The target was cyclic pyranopterin monophosphate synthase, from bacteria.

Here is the target sequence: MRLKHTRKQIHGMVDISGKSETTRTAVAASRIQFTPEAFKTLIDEGSPKGDVLETAKIAGIMAAKSTPSIIPMCHPLELSKVQVTFEVDKKALAVVARAEVVCLGRTGVEMEALTAAAAAALTIYDMMKWKDKGMIISEIKLLSKSGGKSGDYHRT

And here is the starting minibinder: SALEAEIRRLKDELQAMVDSGKATKEELVEQRDKAQHVIYKFLDENNGMGSPEMDRIILFVRAVKW

Folding the sequences together gives this model.
Amino acid sequence: MRLKHTRKQIHGMVDISGKSETTRTAVAASRIQFTPEAFKTLIDEGSPKGDVLETAKIAGIMAAKSTPSIIPMCHPLELSKVQVTFEVDKKALAVVARAEVVCLGRTGVEMEALTAAAAAALTIYDMMKWKDKGMIISEIKLLSKSGGKSGDYHRT
Amino acid sequence: SALEAEIRRLKDELQAMVDSGKATKEELVEQRDKAQHVIYKFLDENNGMGSPEMDRIILFVRAVKW
């Protein structure tokens, strides 16, 4: 099925030449689910490839900076902050990666935050796949964004 | 800064180990983790931001494999 397009912006990135610069913030998350055995290994032993969460944090930060090279319609941006943190959910046998991105700019940073969260989860997968190829990355989602003229978003 | 100087030093040591071809997998992982830990602290102190040179070093360190 072919989706219809408007004449505006039919072939490229959104035109931002008339927008003012504001502080733009976005927060995104991703989730990686383990089997019980793989989760125990993560907690007790880690990975033969190195420190799992430190490696994933660094990967997420670098992925945010590389977003224009990954997502074709994203503008190159000078980011002010990229923070990647983790919550280990021992009941659900999951790790949640959270990425916060800040930029002074004319367009939002939600794609940078989403990309960072996704890359962190992929890195955890890569480091633990020697133990469990059945891990599921899910719930790559925007949690909030602010600073755009059209208003804020907060996931409920 | 002191963290940047340490990162450069650890990157050079890791590069030398890779180039020698004599390091074991365990030795490479240990040295890469050592460098990554200092990189982790640097990124925490700098809101995830670094110079283009530092970003190239970070990419080198995380790409080392055996």
């Amino acid at each position: 099925m072919r989706l219809k397009h408007t004449r505006k912006q039919i072939h490229g990135m959104v035109d931002i030449s008339g927008k003012s610069e504001t502080t733009r913030t976005a927060v995104a998350a991703s989730r990686i689910q383990f089997t019980p055995e793989a989760f125990k290994t993560l907690i007790d032993e880690g990975s033969p490839k190195g420190d799992v969460l430190e490696t994933a944090k660094i990967a997420g930060i670098m992925a945010a900076k590389s977003t224009p090279s990954i997502i074709p319609m994203c503008h190159p941006l000078e980011l002010s902050k990229v923070q990647v943190t983790f919550e280990v959910d021992k009941k659900a046998l999951a790790v949640v990666a959270r990425a916060e991105v800040v930029c002074l700019g004319r367009t939002g940073v939600e794609m940078e935050a989403l990309t960072a969260a996704a890359a962190a989860a992929l890195t955890i997968y890569d480091m633990m796949k020697w133990k469990d190829k059945g891990m599921i990355i899910s719930e790559i989602k925007l949690l909030s964004k602010s600073g755009g003229k059209s208003g804020d978003y907060h996931r409920t | 800064s002191a963290l940047e100087a340490e990162i450069r030093r650890l990157k050079d040591e890791l590069q030398a180990m890779v180039d020698s071809g004599k390091a074991t997998k365990e030795e490479l992982v240990e040295q890469r983790d050592k460098a990554q830990h200092v990189i982790y602290k640097f990124l925490d102190e700098n809101n995830g931001m670094g110079s283009p040179e530092m970003d190239r070093i970070i990419l080198f360190v995380r790409a080392v494999k055996w």

Every structure and binding change that follows came from a computer's prediction, and none was measured.

## Mutant 1: R32W+Y40V

We began on the binder's second helix, where R32 hydrogen-bonded to the backbone of target K49, and Y40 lay against target E54 and K57. Applied to this binder, R32W+Y40V was predicted to be severely detrimental to binding. The mutant could not be placed reliably on the target, so neither swap could be singled out. The starting design remained the incumbent, our best so far.

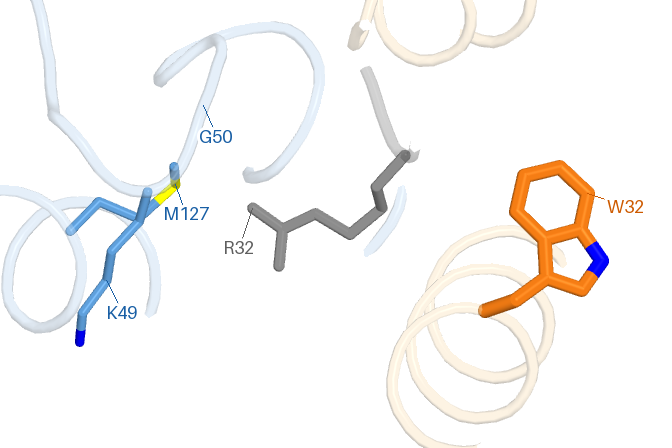
R32W overlaid on the earlier pose, with the old side chain in gray, the new one in orange, and target K49, G50 and M127 in blue. Dashes in these pictures mark polar contacts in a single prediction; the text counts only contacts that most of the models share.

## Mutant 2: G48Y

In the loop after that helix, binder G48 hydrogen-bonded through its backbone to target K65. Introduced into the binder, G48Y gave a predicted affinity that was badly compromised. No trustworthy bound arrangement emerged. Perhaps the ring had no room, or the loop needed a backbone shape that glycine adopts most easily.

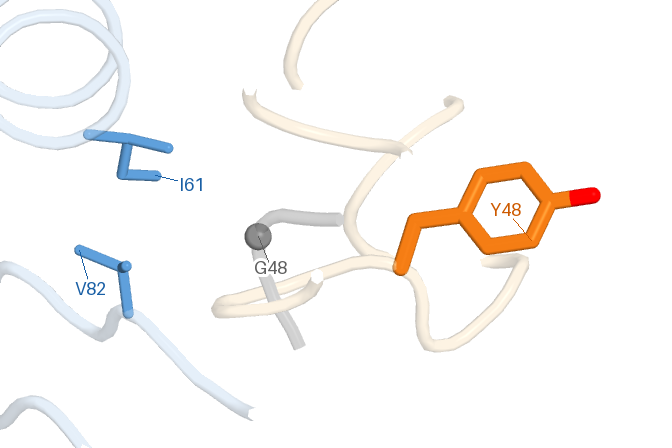
G48Y overlaid on the earlier pose, with target I61 and V82.

## Mutant 3: N47W+R62K

Next door, binder N47 rested on target K81 and shared a backbone-to-backbone hydrogen bond with target V82. Binder R62, on the third helix, only grazed target A59 and M62. The change was N47W+R62K, and the predicted hold on the target was far looser. There was no dependable structure to inspect. Tryptophan may have crowded the loop, but its effect could not be separated from the lysine's.

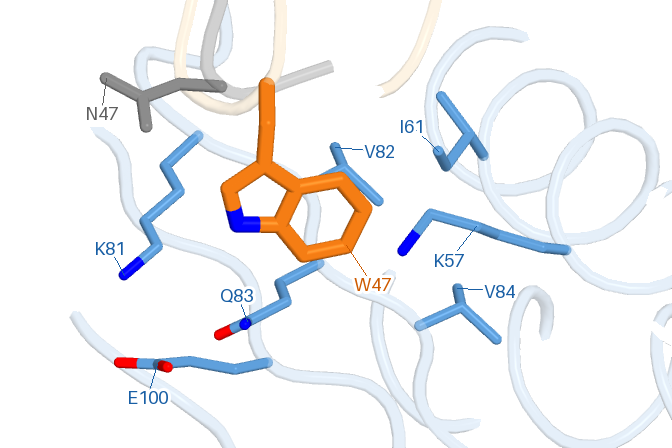
N47W overlaid on the earlier pose, with target residues including I61, K81 and V82.

## Mutant 4: L43V

Back on the second helix, binder L43 leaned on target I61. The binder with L43V was predicted to be a much weaker hit than the incumbent, and its position on the target became uncertain. Valine is also hydrophobic, but it is shorter and less comfortable in a helix, so reach or helix stability probably suffered.

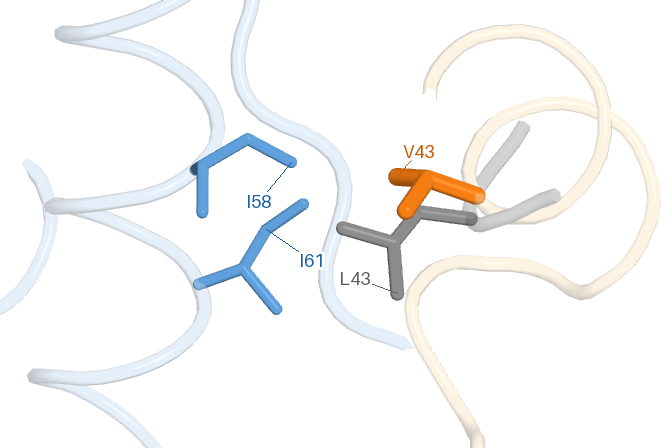
L43V, with target I58 and I61.

## Mutant 5: V29E+G48E

Binder V29, on the second helix, skimmed target loop residues P48, K49 and G50, while binder G48 had its backbone bond to target K65. Together, V29E+G48E was predicted to be highly detrimental to binding. No convincing complex appeared. Losing glycine was a plausible cause, given G48Y, although the new charge at position 29 could have contributed.

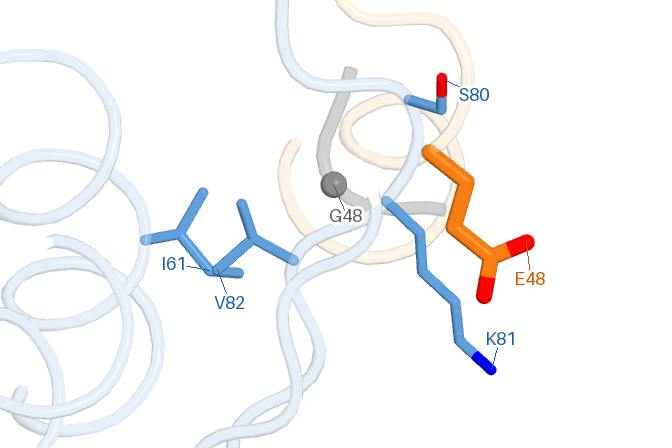
G48E, with target I61, S80, K81 and V82.

## Mutant 6: Y40S

Recall that binder Y40 lay against E54 and K57 on a target helix. Introducing Y40S gave a greatly improved predicted affinity. The serine hydrogen-bonded to both of those residues, suggesting that this charged spot suited a small hydroxyl-bearing side chain better than a bulky ring. This mutant became the incumbent.

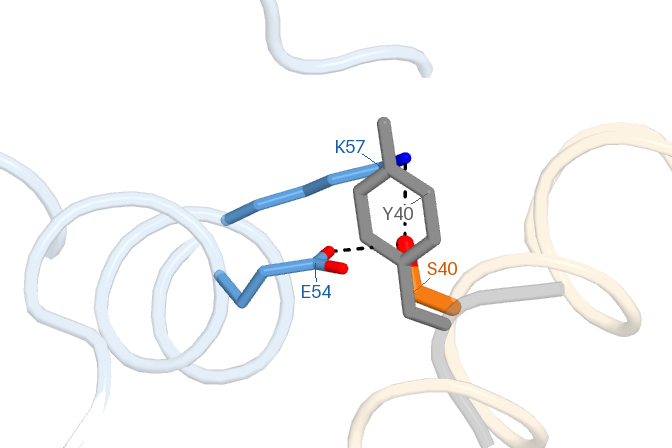
Y40S, with target E54 and K57.

## Mutant 7: Q36I+W66L

On the second helix, binder Q36 hydrogen-bonded to target T55 and touched target I58. The binder's last residue, W66, rested on target K49. The change was Q36I+W66L, and the predicted hold was tighter.

Binder I36 nestled against target E54 and I58, while L66 found no consistent partner. Elsewhere, binder H37 gained a hydrogen bond to target D51, and binder R62 settled against target A59. Hydrophobic contact at position 36 may have outweighed the lost hydrogen bond, but neither swap was tested alone. Both were carried forward.

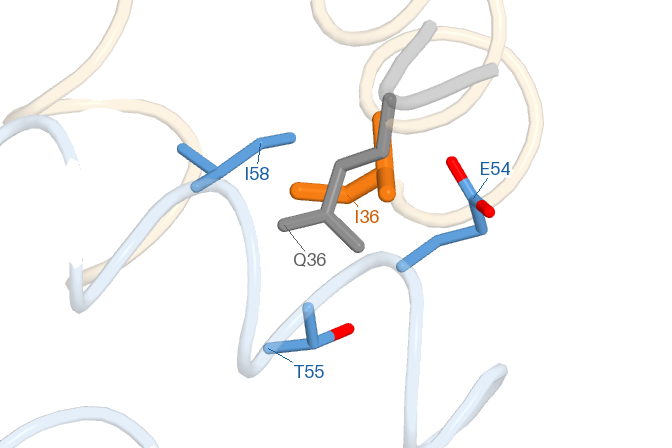
Q36I, with target E54, T55 and I58.

## Mutant 8: S40A+G48S

Binder S40 now bonded to target E54 and K57, and binder G48 still to target K65. With S40A+G48S, the binder was a far weaker predicted hit than the incumbent.

Alanine, lacking a hydroxyl, lost serine's hydrogen bonds. Binder S48 kept the bond to target K65, touched target I61 and V82, and bonded to the V82 backbone. However, binder L43 and R62 lost contact with target I58, and binder M49 with target V82. Either swap might have unsettled the fit, and the new loop contacts evidently did not compensate.

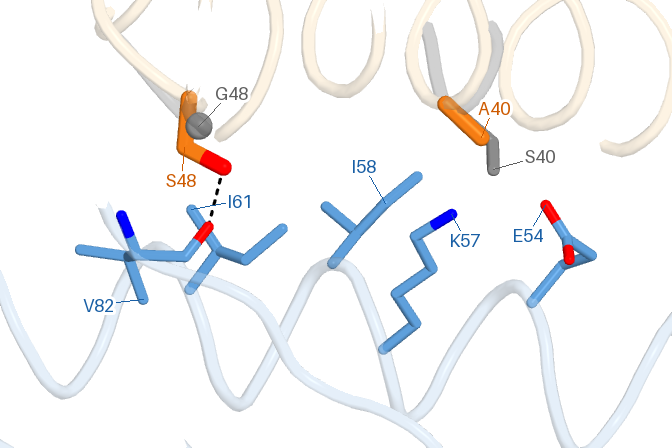
S40A+G48S, with target E54, K57, I58, I61 and V82.

## Mutant 9: R62L

In the incumbent, R62 reached from the binder's third helix to target I58 and A59. Applied here, R62L was predicted to be beneficial for binding. Leucine kept only the contact with target I58, but that nonpolar surface probably preferred a hydrophobic neighbor to a charged one. The swap joined the incumbent.

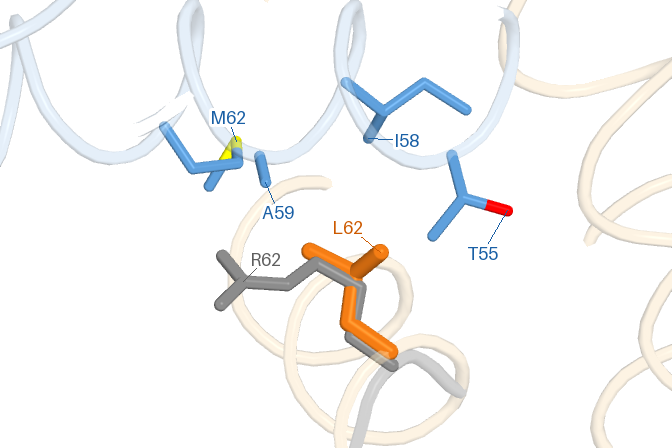
R62L, with target T55, I58, A59 and M62.

## Mutant 10: N47H

Binder N47 still met a target strand, touching K81 and pairing backbones with V82. Introducing N47H left the predicted affinity essentially conserved. Histidine preserved both interactions, while binder M49 traded target K65 for K81. A backbone bond needs no particular side chain, which may explain the tolerance, provided the replacement fits. The incumbent kept N47.

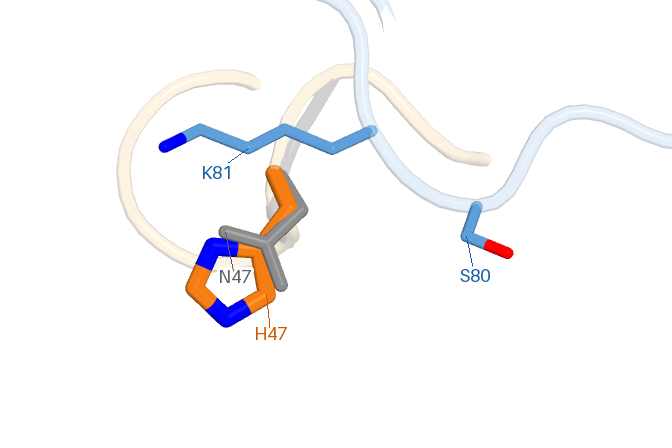
N47H, with target S80 and K81.

## Mutant 11: I39T

Binder I39, on the second helix, sat against target I58. The change was I39T, and the modelled hold was neither appreciably tighter nor looser. Threonine, branched like isoleucine, maintained the contact, perhaps through its methyl group. The swap was not adopted.

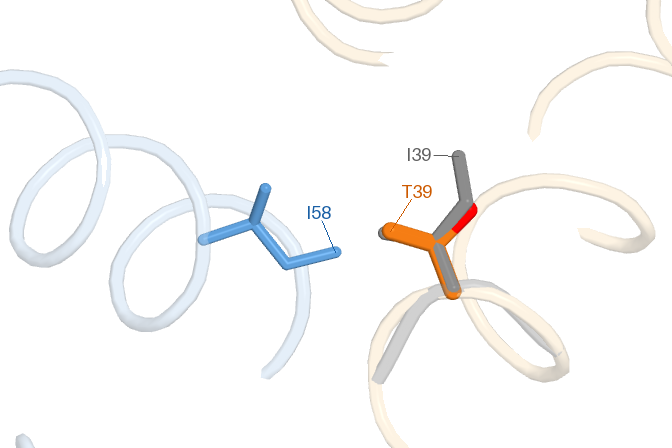
I39T, with target I58.

## Mutant 12: D44E+M49R

Binder D44, on the second helix, formed a salt bridge with target K57, and the binder's loop residue M49 lay across target K65, L79 and S80. The binder with D44E+M49R was predicted to be a comparable hit to the incumbent.

Binder E44 kept the bridge but came near the like charge of target E54. Binder R49 touched target S80 and made a salt bridge with target E78, and binder S40 gained contact with target I58. Gains and losses may have cancelled. Neither swap was kept.

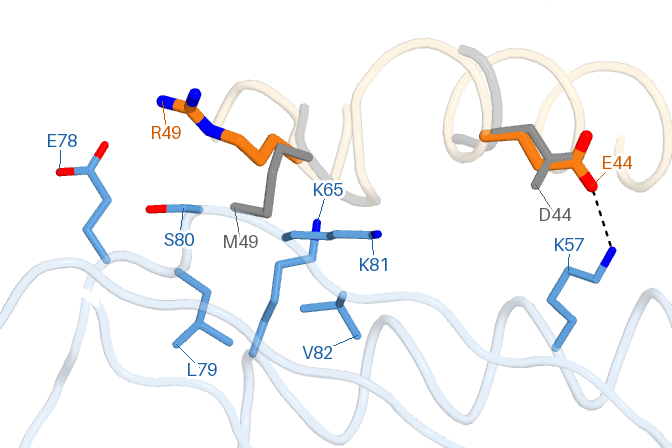
D44E+M49R, with target residues including K57, K65, E78, L79 and S80.

## Mutant 13: I58K

The binder had an I58 of its own, on the third helix, pressed against target M62. Applied to this binder, I58K was predicted to be strongly detrimental to binding. Lysine still reached M62, and binder M49 picked up target K81, but the new positive charge sat near target K65. Repulsion, plus the cost of putting a charge against a hydrophobic surface, was the likely reason.

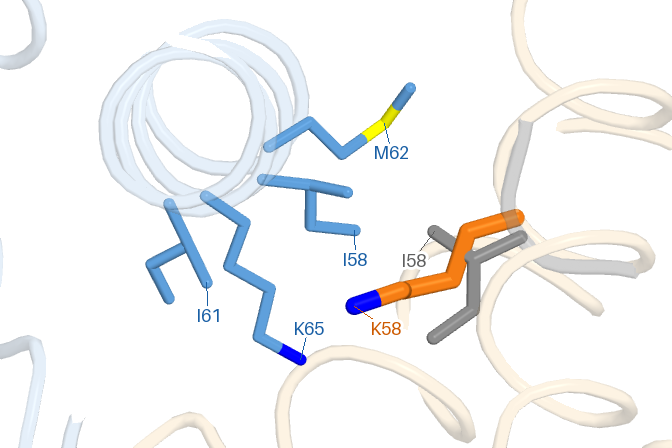
Binder I58K, with target I58, I61, M62 and K65.

## Mutant 14: L43V+I58R

Binder L43 covered target I58 and I61, while binder I58 touched target M62. Introduced together, L43V+I58R gave a severely compromised predicted affinity. The complex was too uncertain for contacts to be read. Both swaps were suspects, since L43V and a positive charge at binder position 58 had each fared badly alone.

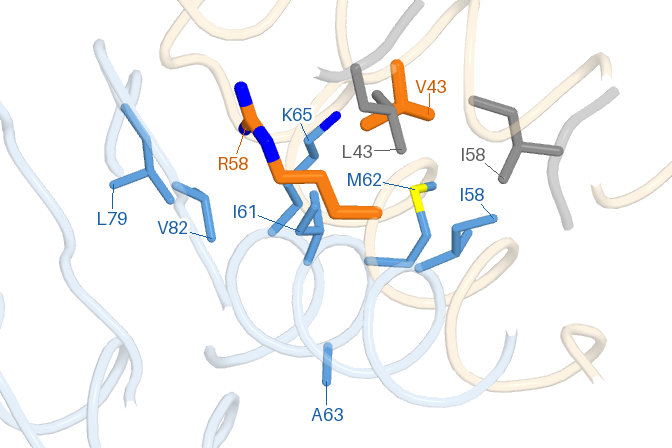
L43V+I58R overlaid on the earlier pose, with target residues including I58, I61, M62 and K65.

## Mutant 15: I58F

We stayed with binder I58 and its partner, target M62. The change was I58F, and the predicted hold was about the same. Phenylalanine also lay against M62, suggesting that the position tolerated extra bulk as long as it stayed hydrophobic. The incumbent retained isoleucine.

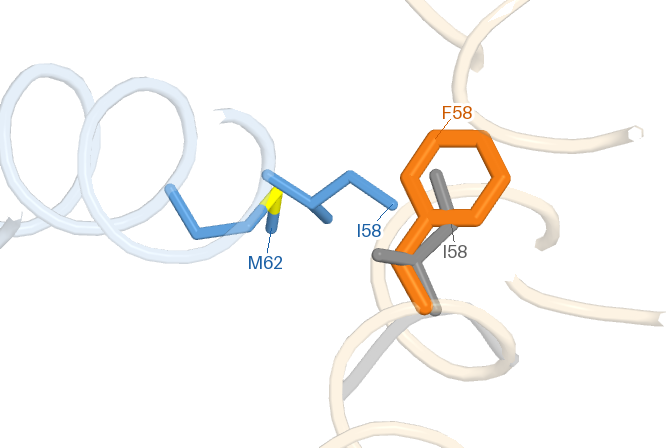
Binder I58F, with target I58 and M62.

## Mutant 16: M49S+L62R

Binder M49 spanned target K65, L79 and S80, and binder L62 met target I58. With M49S+L62R, the binder was a much weaker predicted hit than the incumbent. Serine hardly reached methionine's former partners, and arginine only brushed target A59. Undoing R62L probably cost something, and the shorter loop side chain may have added to the loss.

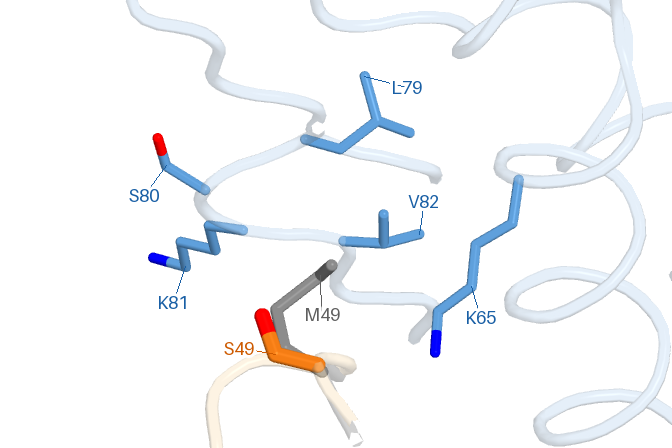
M49S, with target K65, L79, S80, K81 and V82.

## Mutant 17: V29I+S40Q

By now binder V29 rested on target K49, while binder S40 held its hydrogen bonds to target E54 and K57. V29I+S40Q was predicted to be very detrimental to binding. Isoleucine merely skirted target P48 and G50, and glutamine made only glancing contact with target E54, K57 and I58. Though polar, glutamine may have been too long to reproduce serine's bonds, but V29I could have shared the blame.

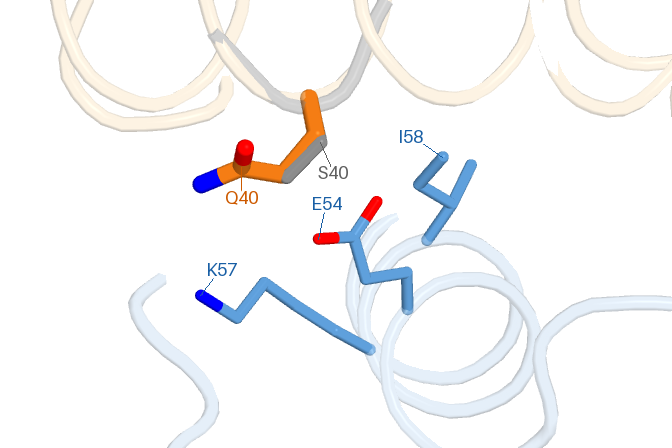
S40Q, with target E54, K57 and I58.

## Mutant 18: S40Y+D55W

Binder S40 linked target E54 and K57, while D55, on the binder's third helix, touched target M62 and formed a salt bridge with target K65. Introducing S40Y+D55W gave a predicted affinity that was heavily compromised, with no reliable placement on the target. Tyrosine reversed a large earlier gain and tryptophan could not form the salt bridge, so either or both may have been responsible.

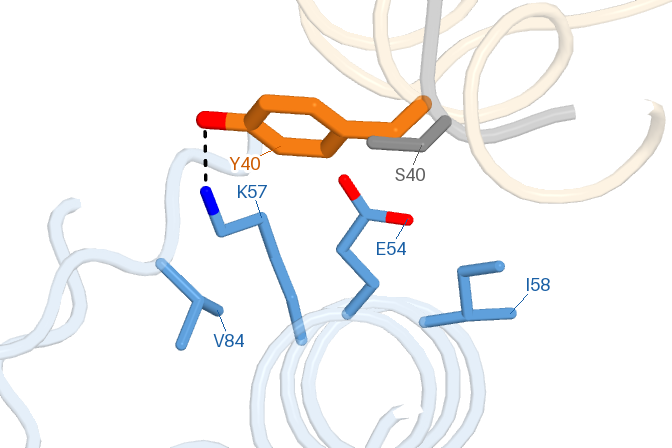
S40Y, with target E54, K57, I58 and V84.

## What the predictions favored

The best design overall was mutant 9, carrying Q36I+Y40S+R62L+W66L. It had a confidently modelled interface and was predicted to bind far better than the start.

Here is its sequence: SALEAEIRRLKDELQAMVDSGKATKEELVEQRDKAIHVISKFLDENNGMGSPEMDRIILFVLAVKL

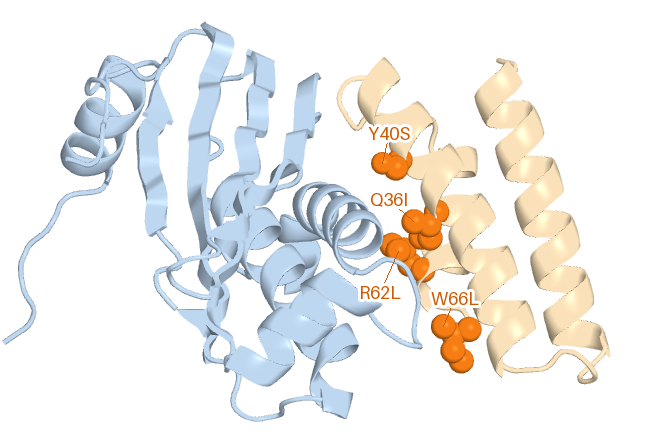
The whole final complex, with the target in pale blue, the binder in pale orange, and side chains that differ from the start as orange spheres.

So what did this target want? Over its helical patch of I58, I61 and M62, the predictions favored hydrophobic binder residues: leucine at 43 and 62, and isoleucine or phenylalanine at 58. Binder I36, I39 and L59 completed that surface, with threonine tolerated at 39.

Around the patch, they favored well-matched polar partners, above all a small serine at binder position 40 for target E54 and K57. The best model also had binder D33 and H37 hydrogen-bonding to target D51, and binder D44 and D55 forming salt bridges with target K57 and K65, respectively. In the binder's loop, the predictions favored glycine at 48, and accepted asparagine or histidine at 47 and a long side chain at 49.

They argued against shortening binder L43, replacing its G48, or placing a positive charge at its position 58 or 62. They also disfavored tyrosine at binder position 40 and, less certainly because those swaps came in pairs, the other alternatives to serine tried there.